# Changing a nanobody against a ParB N-terminal domain-containing protein

Target, from a ParB N-terminal domain-containing protein of Actinomycetes: MSQREFFQFLAYRWDVTKAQQIAATLPVHRFDPQPWFGWLNAVALNEEHISTVDLDRPIIAVRLREAEGNAMIIDGWHRIARAQREGVTALPIVVLSEDQEYQVRIFGGDKPGKHGS

Starting nanobody binder, numbered sequentially along the chain: EVQLQASGGGFVQPGGSLRLSCAASGATSNPFLMGWFRQAPGKEREFVSAIMLAKGGPHYYADSVKGRFTISRDNSKNTVYLQMNSLRAEDTATYYCAWHRRAAVDPTSDYWGQGTQVTVSS

This is the structural model for those sequences.
Amino acid sequence: MSQREFFQFLAYRWDVTKAQQIAATLPVHRFDPQPWFGWLNAVALNEEHISTVDLDRPIIAVRLREAEGNAMIIDGWHRIARAQREGVTALPIVVLSEDQEYQVRIFGGDKPGKHGS
Amino acid sequence: EVQLQASGGGFVQPGGSLRLSCAASGATSNPFLMGWFRQAPGKEREFVSAIMLAKGGPHYYADSVKGRFTISRDNSKNTVYLQMNSLRAEDTATYYCAWHRRAAVDPTSDYWGQGTQVTVSS
Repeated sequence: MSQREFFQFLAYRWDVTKAQQIAATLPVHRFDPQPWFGWLNAVALNEEHISTVDLDRPIIAVRLREAEGNAMIIDGWHRIARAQREGVTALPIVVLSEDQEYQVRIFGGDKPGKHGS
Repeated sequence: EVQLQASGGGFVQPGGSLRLSCAASGATSNPFLMGWFRQAPGKEREFVSAIMLAKGGPHYYADSVKGRFTISRDNSKNTVYLQMNSLRAEDTATYYCAWHRRAAVDPTSDYWGQGTQVTVSS
């Protein structure tokens, strides 16, 4: 899509389009999505899109400085849902560093929102 | 090895309040997300609320509980609370806490505590 994409969760909002640009310069790893399956109910998903997503497109996770570098998935939740349905145990992923995450963070934590959120 | 204990359920009249607790114990862990889910008889488990173990305690609520439920944490005790106010019959369910730890590329485990029953009835 040519439009800007966003992801919002836990009072954080991220610019996914910018994250995708940064991710294109980073190494791709593989990960088992199983630990995230229980959290699929915590995000909004379009059921019709799950069967059509490209599993070869890397998931994007970001490391949060205020969470001791733990990573949050900000792009690829439909791919994780498809992996659950199809029994896929390895997906490609790119992980943005804490500094890169802060650059793509729109608001959340110590970064205030500009739109009243 | 991590053990989650959800407690604080009970019987309450509509409009009443309950406070649930989820305590984590066991081996050293690096928790990231702690959350509450619930399951009523004959229904699928649904998300209620989550909190990130980070500065400021970022949190989120399902629309059905927003304004009535409050999630909070006590870092010194590794405990997450769910304050449930203005309870309604449709809040009747077994409430489960869940814990997700570690970064997406590291080995992780998804822990679920035993549930605690909440019954809202006149």

All structures and shifts in binding described here are predictions, not measurements.

## Round 1: V105P

Binder V105, in CDR3, becomes proline. Its original contacts are unknown, because the starting design cannot be placed reliably on the target.

There is reason to expect that V105P makes binding stronger, and this variant becomes the current lead. P105 rests against target H29 and V95. Proline restricts the backbone, so it may steady the loop.

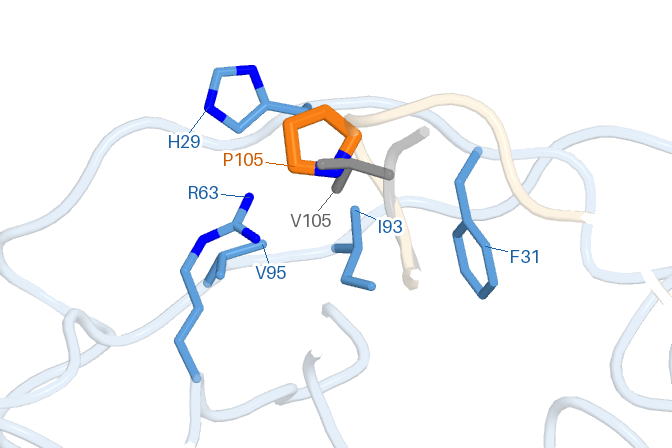
V105P near target H29, R63 and V95, with the old side chain gray, the new one orange and target residues blue. In every panel, a dashed line is a polar contact in that particular model; the discussion ignores those that don't recur across predictions.

## Round 2: N30W, F32P and D110K

In the binder's CDR1, N30 hydrogen-bonds to target E68, while F32 lies against target L64, A67, N70, A71 and M72. CDR3's D110 touches target P35 and hydrogen-bonds to target W39.

Swapped into the current lead, these changes are predicted to impair binding severely, and they are dropped. No reliable arrangement emerges. Lost hydrogen bonds, a lost aromatic ring or the reversed charge could each contribute.

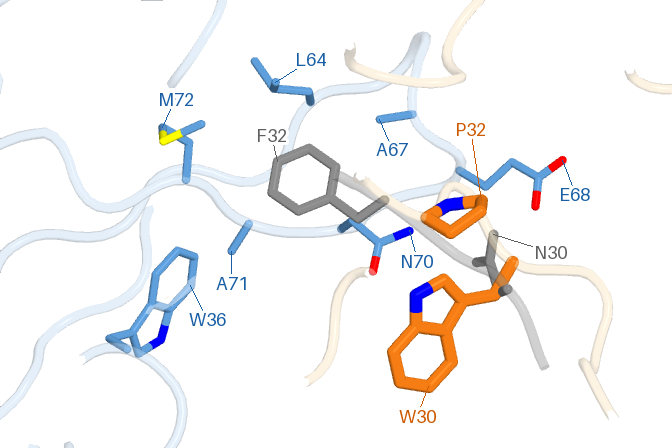
F32P and N30W, overlaid on the earlier pose, near target A67, E68 and M72.

## Round 3: L33K

Binder L33, in CDR1, nestles against target W36, W39 and M72.

With L33K, binding is expected to fall far below that of the current lead, so leucine stays. The variant has no dependable placement, plausibly because burying a charge among these nonpolar side chains is costly.

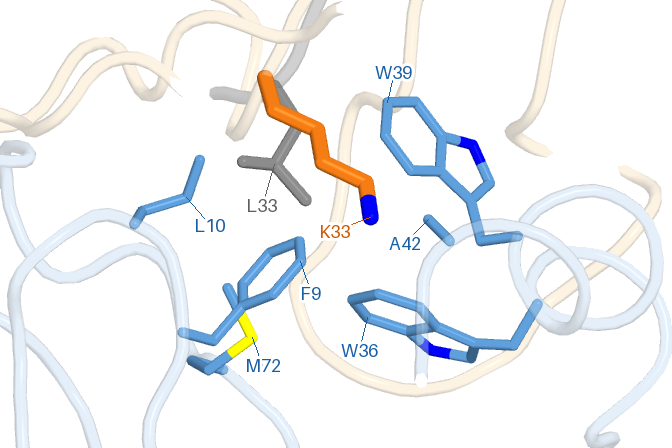
L33K, overlaid on the earlier pose, near target W36, W39 and M72.

## Round 4: H59Y

Binder H59, in CDR2, only grazes target L10 and A11.

H59Y leaves the predicted hold on the target looser and is not kept. The modelled complex becomes uncertain, and histidine's faint contacts do not explain why.

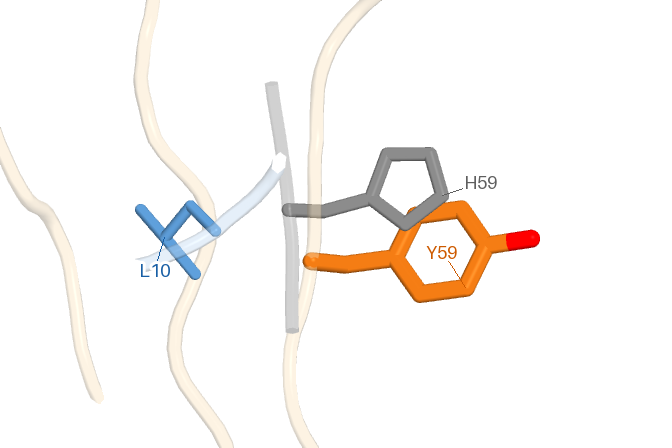
H59Y beside target L10.

## Round 5: F32Y, L33W and P105L

Binder F32 meets the target patch from L64 to M72, and binder L33 meets target W36, W39 and M72. Binder P105 touches target H29 and V95.

There is reason to expect that this trio makes binding much weaker, so the current lead stands. The new contacts cannot be assigned. Larger CDR1 side chains may crowd the interface, or CDR3 may loosen without proline.

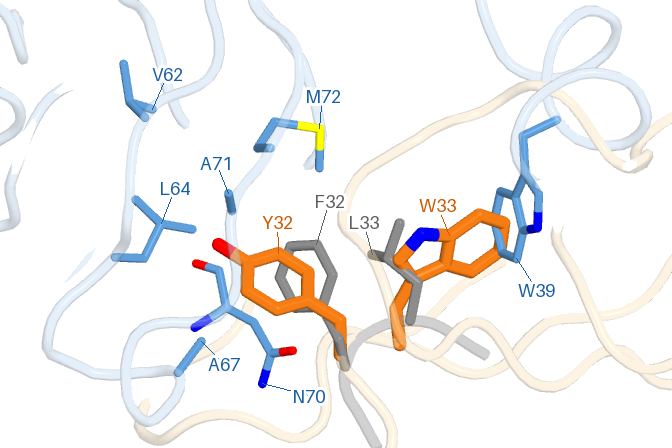
F32Y and L33W, overlaid on the earlier pose, near target W39, L64 and M72.

## Round 6: G35K, A54W and T108L

CDR1's G35 brushes target W39, CDR2's A54 sits against target E66 and A67, and CDR3's T108 touches target P35.

Introduced into the current lead, these changes greatly impair computed binding and are discarded. No trustworthy complex results. All three add bulk, so crowding is a reasonable guess.

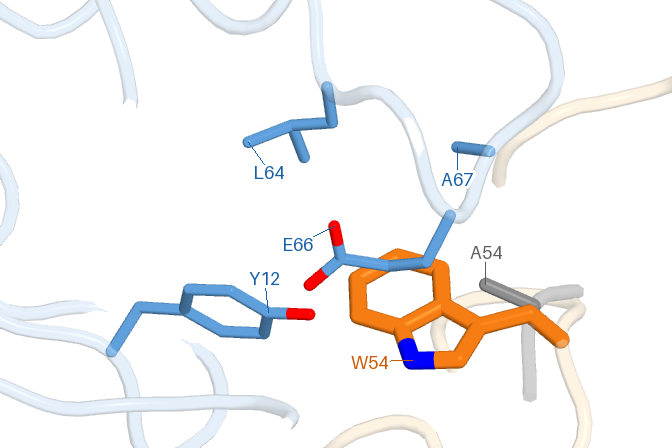
A54W, overlaid on the earlier pose, near target Y12, E66 and A67.

## Round 7: A54Y, R102T and D110Y

Binder A54 contacts target E66 and A67. In CDR3, R102 hydrogen-bonds through its backbone to target N70, and D110 engages target P35 and W39.

For this variant, binding is expected to decrease relative to the current lead, which is retained. Binder Y54 adds a hydrogen bond to target Y12, binder T102 reaches target W36 and A71, and binder Y110 bonds to the backbone of target G38 instead of W39. Meanwhile, binder F32 loses target L64, and binder A103 loses target W36 and A71. These mixed shifts do not single out a cause.

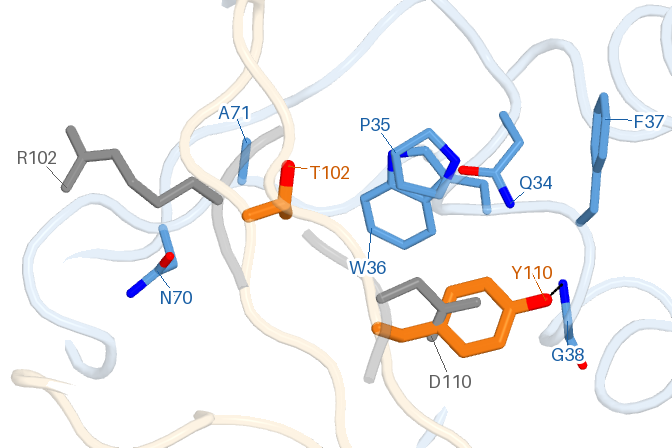
D110Y and R102T near target P35, W36, G38 and N70.

## Round 8: M34H, H100Q and A103P

CDR1's M34 skims target W39. In CDR3, H100 lies against target P35, W36 and W39, hydrogen-bonding to the P35 backbone, while binder A103 touches target W36 and A71.

Together, the changes leave the predicted hold far looser, and none is kept. The binder's position becomes unclear. Polar replacements near the tryptophans may fit poorly, or proline may distort the loop.

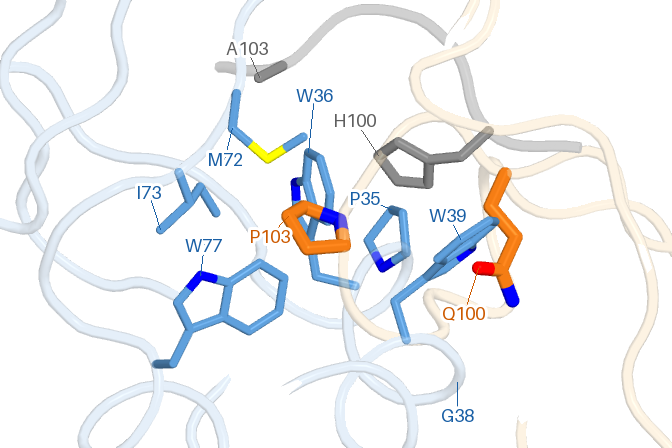
A103P and H100Q, overlaid on the earlier pose, near target P35, W36 and W39.

## Round 9: R102K

Binder R102 engages target N70 through a backbone hydrogen bond.

There is reason to expect that R102K makes binding neither appreciably stronger nor weaker, so arginine remains. K102 makes only glancing contact with target N70. Probably neither long, positive side chain contributes much.

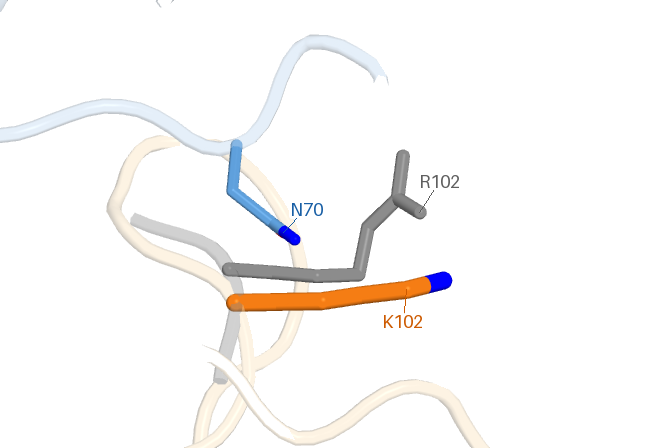
R102K beside target N70.

## Round 10: A54W

Binder A54, next to target E66 and A67, now changes alone.

Swapped into the current lead, A54W sharply impairs predicted binding and is set aside. No convincing placement remains, suggesting that tryptophan is too large here. This change could by itself account for round 6, although the smaller tyrosine still allows a defined complex in round 7.

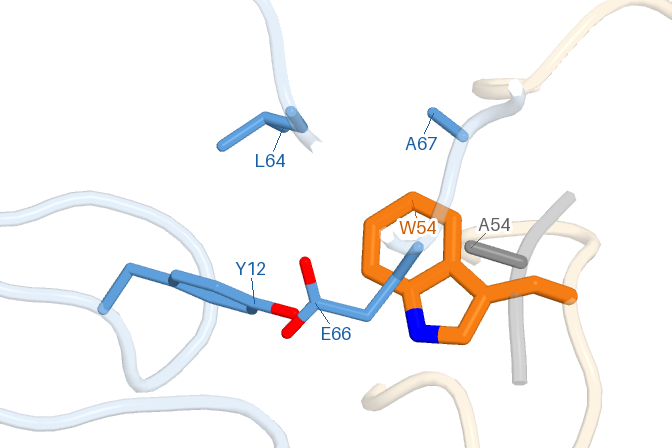
A54W near target Y12, L64, E66 and A67.

## Round 11: R102M

Binder R102, with its backbone bond to target N70, becomes methionine.

With R102M, binding is expected to increase, and the variant becomes the current lead. M102 keeps that bond, lies against target W36, A71 and M72, and forms a backbone-to-backbone hydrogen bond with A71. Binder A103 gives up target W36 and A71, while the backbone of binder A104 bonds to target R63. A flexible, uncharged side chain probably settles into this nonpolar patch more readily than arginine or lysine.

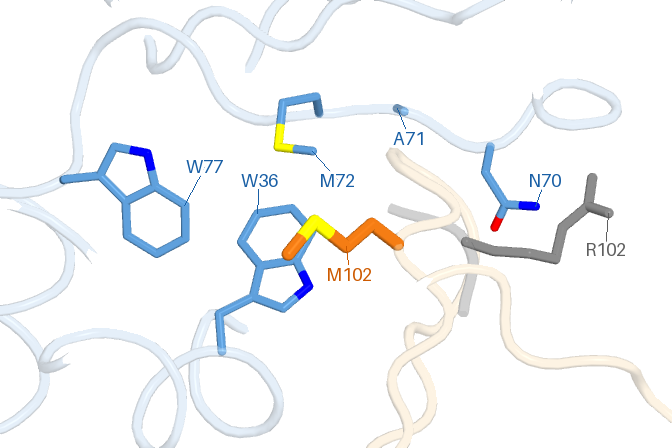
R102M near target W36, N70, A71 and M72.

## Round 12: F32P

Binder F32 now rests against target A67, N70 and M72.

F32P leaves the modelled hold much looser, so phenylalanine stays. The interface can no longer be defined. Proline removes a broad aromatic surface and may bend CDR1, which could also explain round 2.

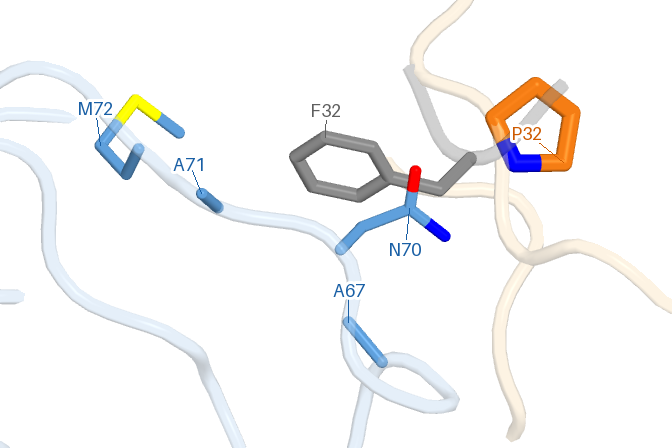
F32P, overlaid on the earlier pose, near target A67, N70 and M72.

## Round 13: G35R

Binder G35 has no side chain and lies just within reach of target W39.

There is reason to expect that G35R makes binding far weaker, and it is dropped. The variant lacks a reliable placement, as does the one containing G35K. There may be no room for a long, charged side chain.

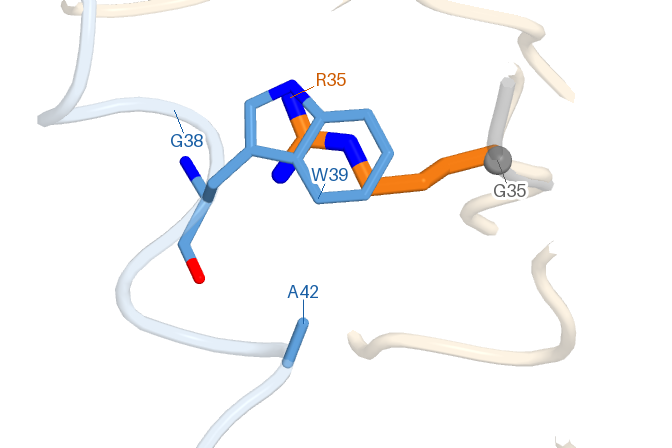
G35R, overlaid on the earlier pose, near target G38, W39 and A42.

## Round 14: T108Y

Binder T108 now contacts both P35 and W36 of the target.

Placed in the current lead, T108Y is predicted to impair binding and is not carried forward. Y108 only brushes target P35, and binder P105 loses target H29. The ring seems unable to reproduce threonine's compact fit.

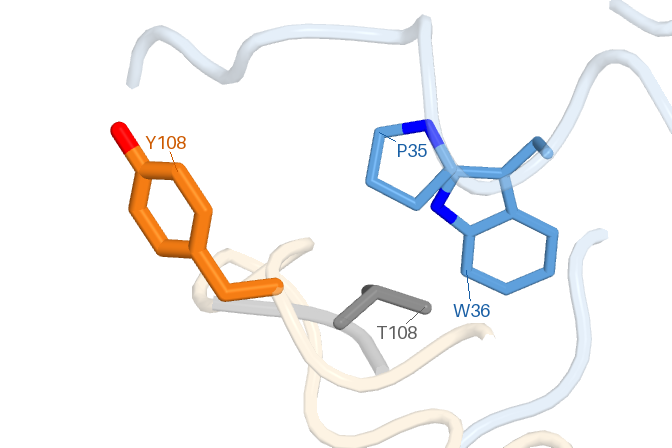
T108Y beside target P35 and W36.

## Round 15: F32T, L33W and H59W

Binder F32 touches target A67, N70 and M72, and binder L33 touches target L10 and W39. Binder H59 grazes target L10 and A11.

With these changes, binding is expected to drop steeply, so the current lead stands. No dependable contacts emerge. Shrinking position 32 may leave a gap and the tryptophans may clash, but these effects cannot be separated.

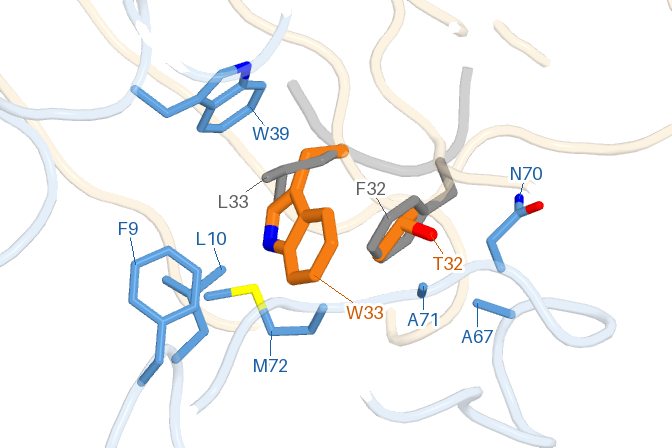
L33W and F32T near target L10, W39, N70 and M72.

## Round 16: H100I

Binder H100 sits against target P35, W36 and W39, now with a hydrogen bond to W36.

H100I leaves the predicted hold far tighter and joins the current lead. I100 touches the same residues without the hydrogen bond. Binder F32, L33 and M102 gain contact with target A71, W36 and F31, respectively. Nonpolar packing beside the tryptophans apparently outweighs the losses, which include binder D110's bond to target W39.

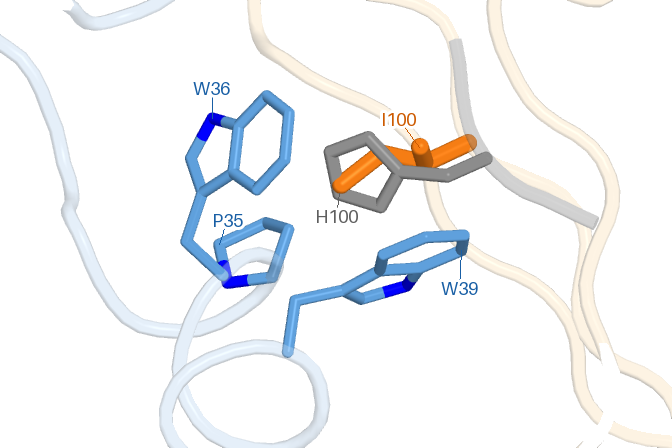
H100I near target P35, W36 and W39.

## Round 17: A54T, A104S and D110S

Binder A54 touches target E66, the backbone of binder A104 bonds to target R63, and binder D110 touches target P35.

There is reason to expect that these changes make binding stronger, and all are kept. Binder T54 contacts target E66 and A67, and binder S110 hydrogen-bonds to the backbone of target P35. Binder S104 merely skims target R63 and G69. A closer fit at 54 or 110 may help, but no change is tested alone.

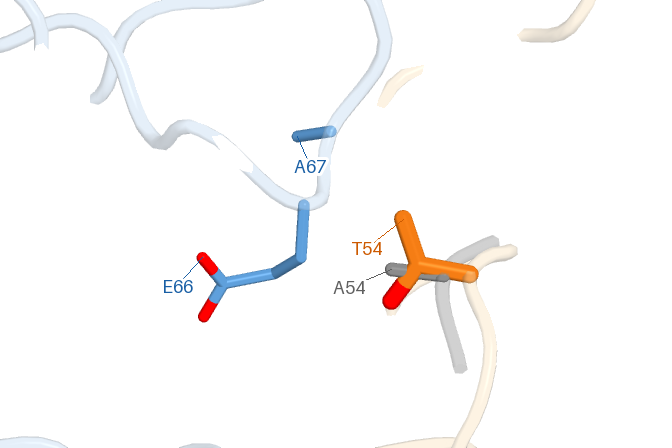
A54T beside target E66 and A67.

## The resulting design

The best design overall carries A54T, H100I, R102M, A104S, V105P and D110S. It is predicted to bind far better than the start, with a confidently modelled interface.

Final sequence: EVQLQASGGGFVQPGGSLRLSCAASGATSNPFLMGWFRQAPGKEREFVSAIMLTKGGPHYYADSVKGRFTISRDNSKNTVYLQMNSLRAEDTATYYCAWIRMASPDPTSSYWGQGTQVTVSS

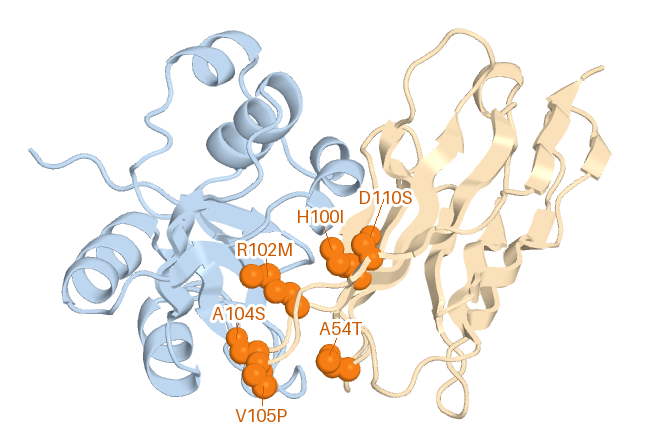
The whole final complex, with the target pale blue, the binder pale orange and side chains that differ from the start as orange spheres.

## What this target wants

The predictions favor nonpolar side chains around target W36 and W39, supplied by binder L33, I100 and M102, with aromatic F32 covering target A67, N70, A71 and M72. Binder M52 and framework residues F37, F47, Y60 and W112 extend this surface. Hydrogen bonds join binder N30 to target E68, the binder's M102 backbone to target N70 and A71, and binder S110 to target P35.

They also favor compact binder residues at 54 and 108, and proline at 105, whose benefit may lie in loop shape since its early contacts do not persist. In the binder, they argue against long, positive side chains at 33 or 35, proline at 32, tryptophan at 54, and tyrosine at 59 or 108.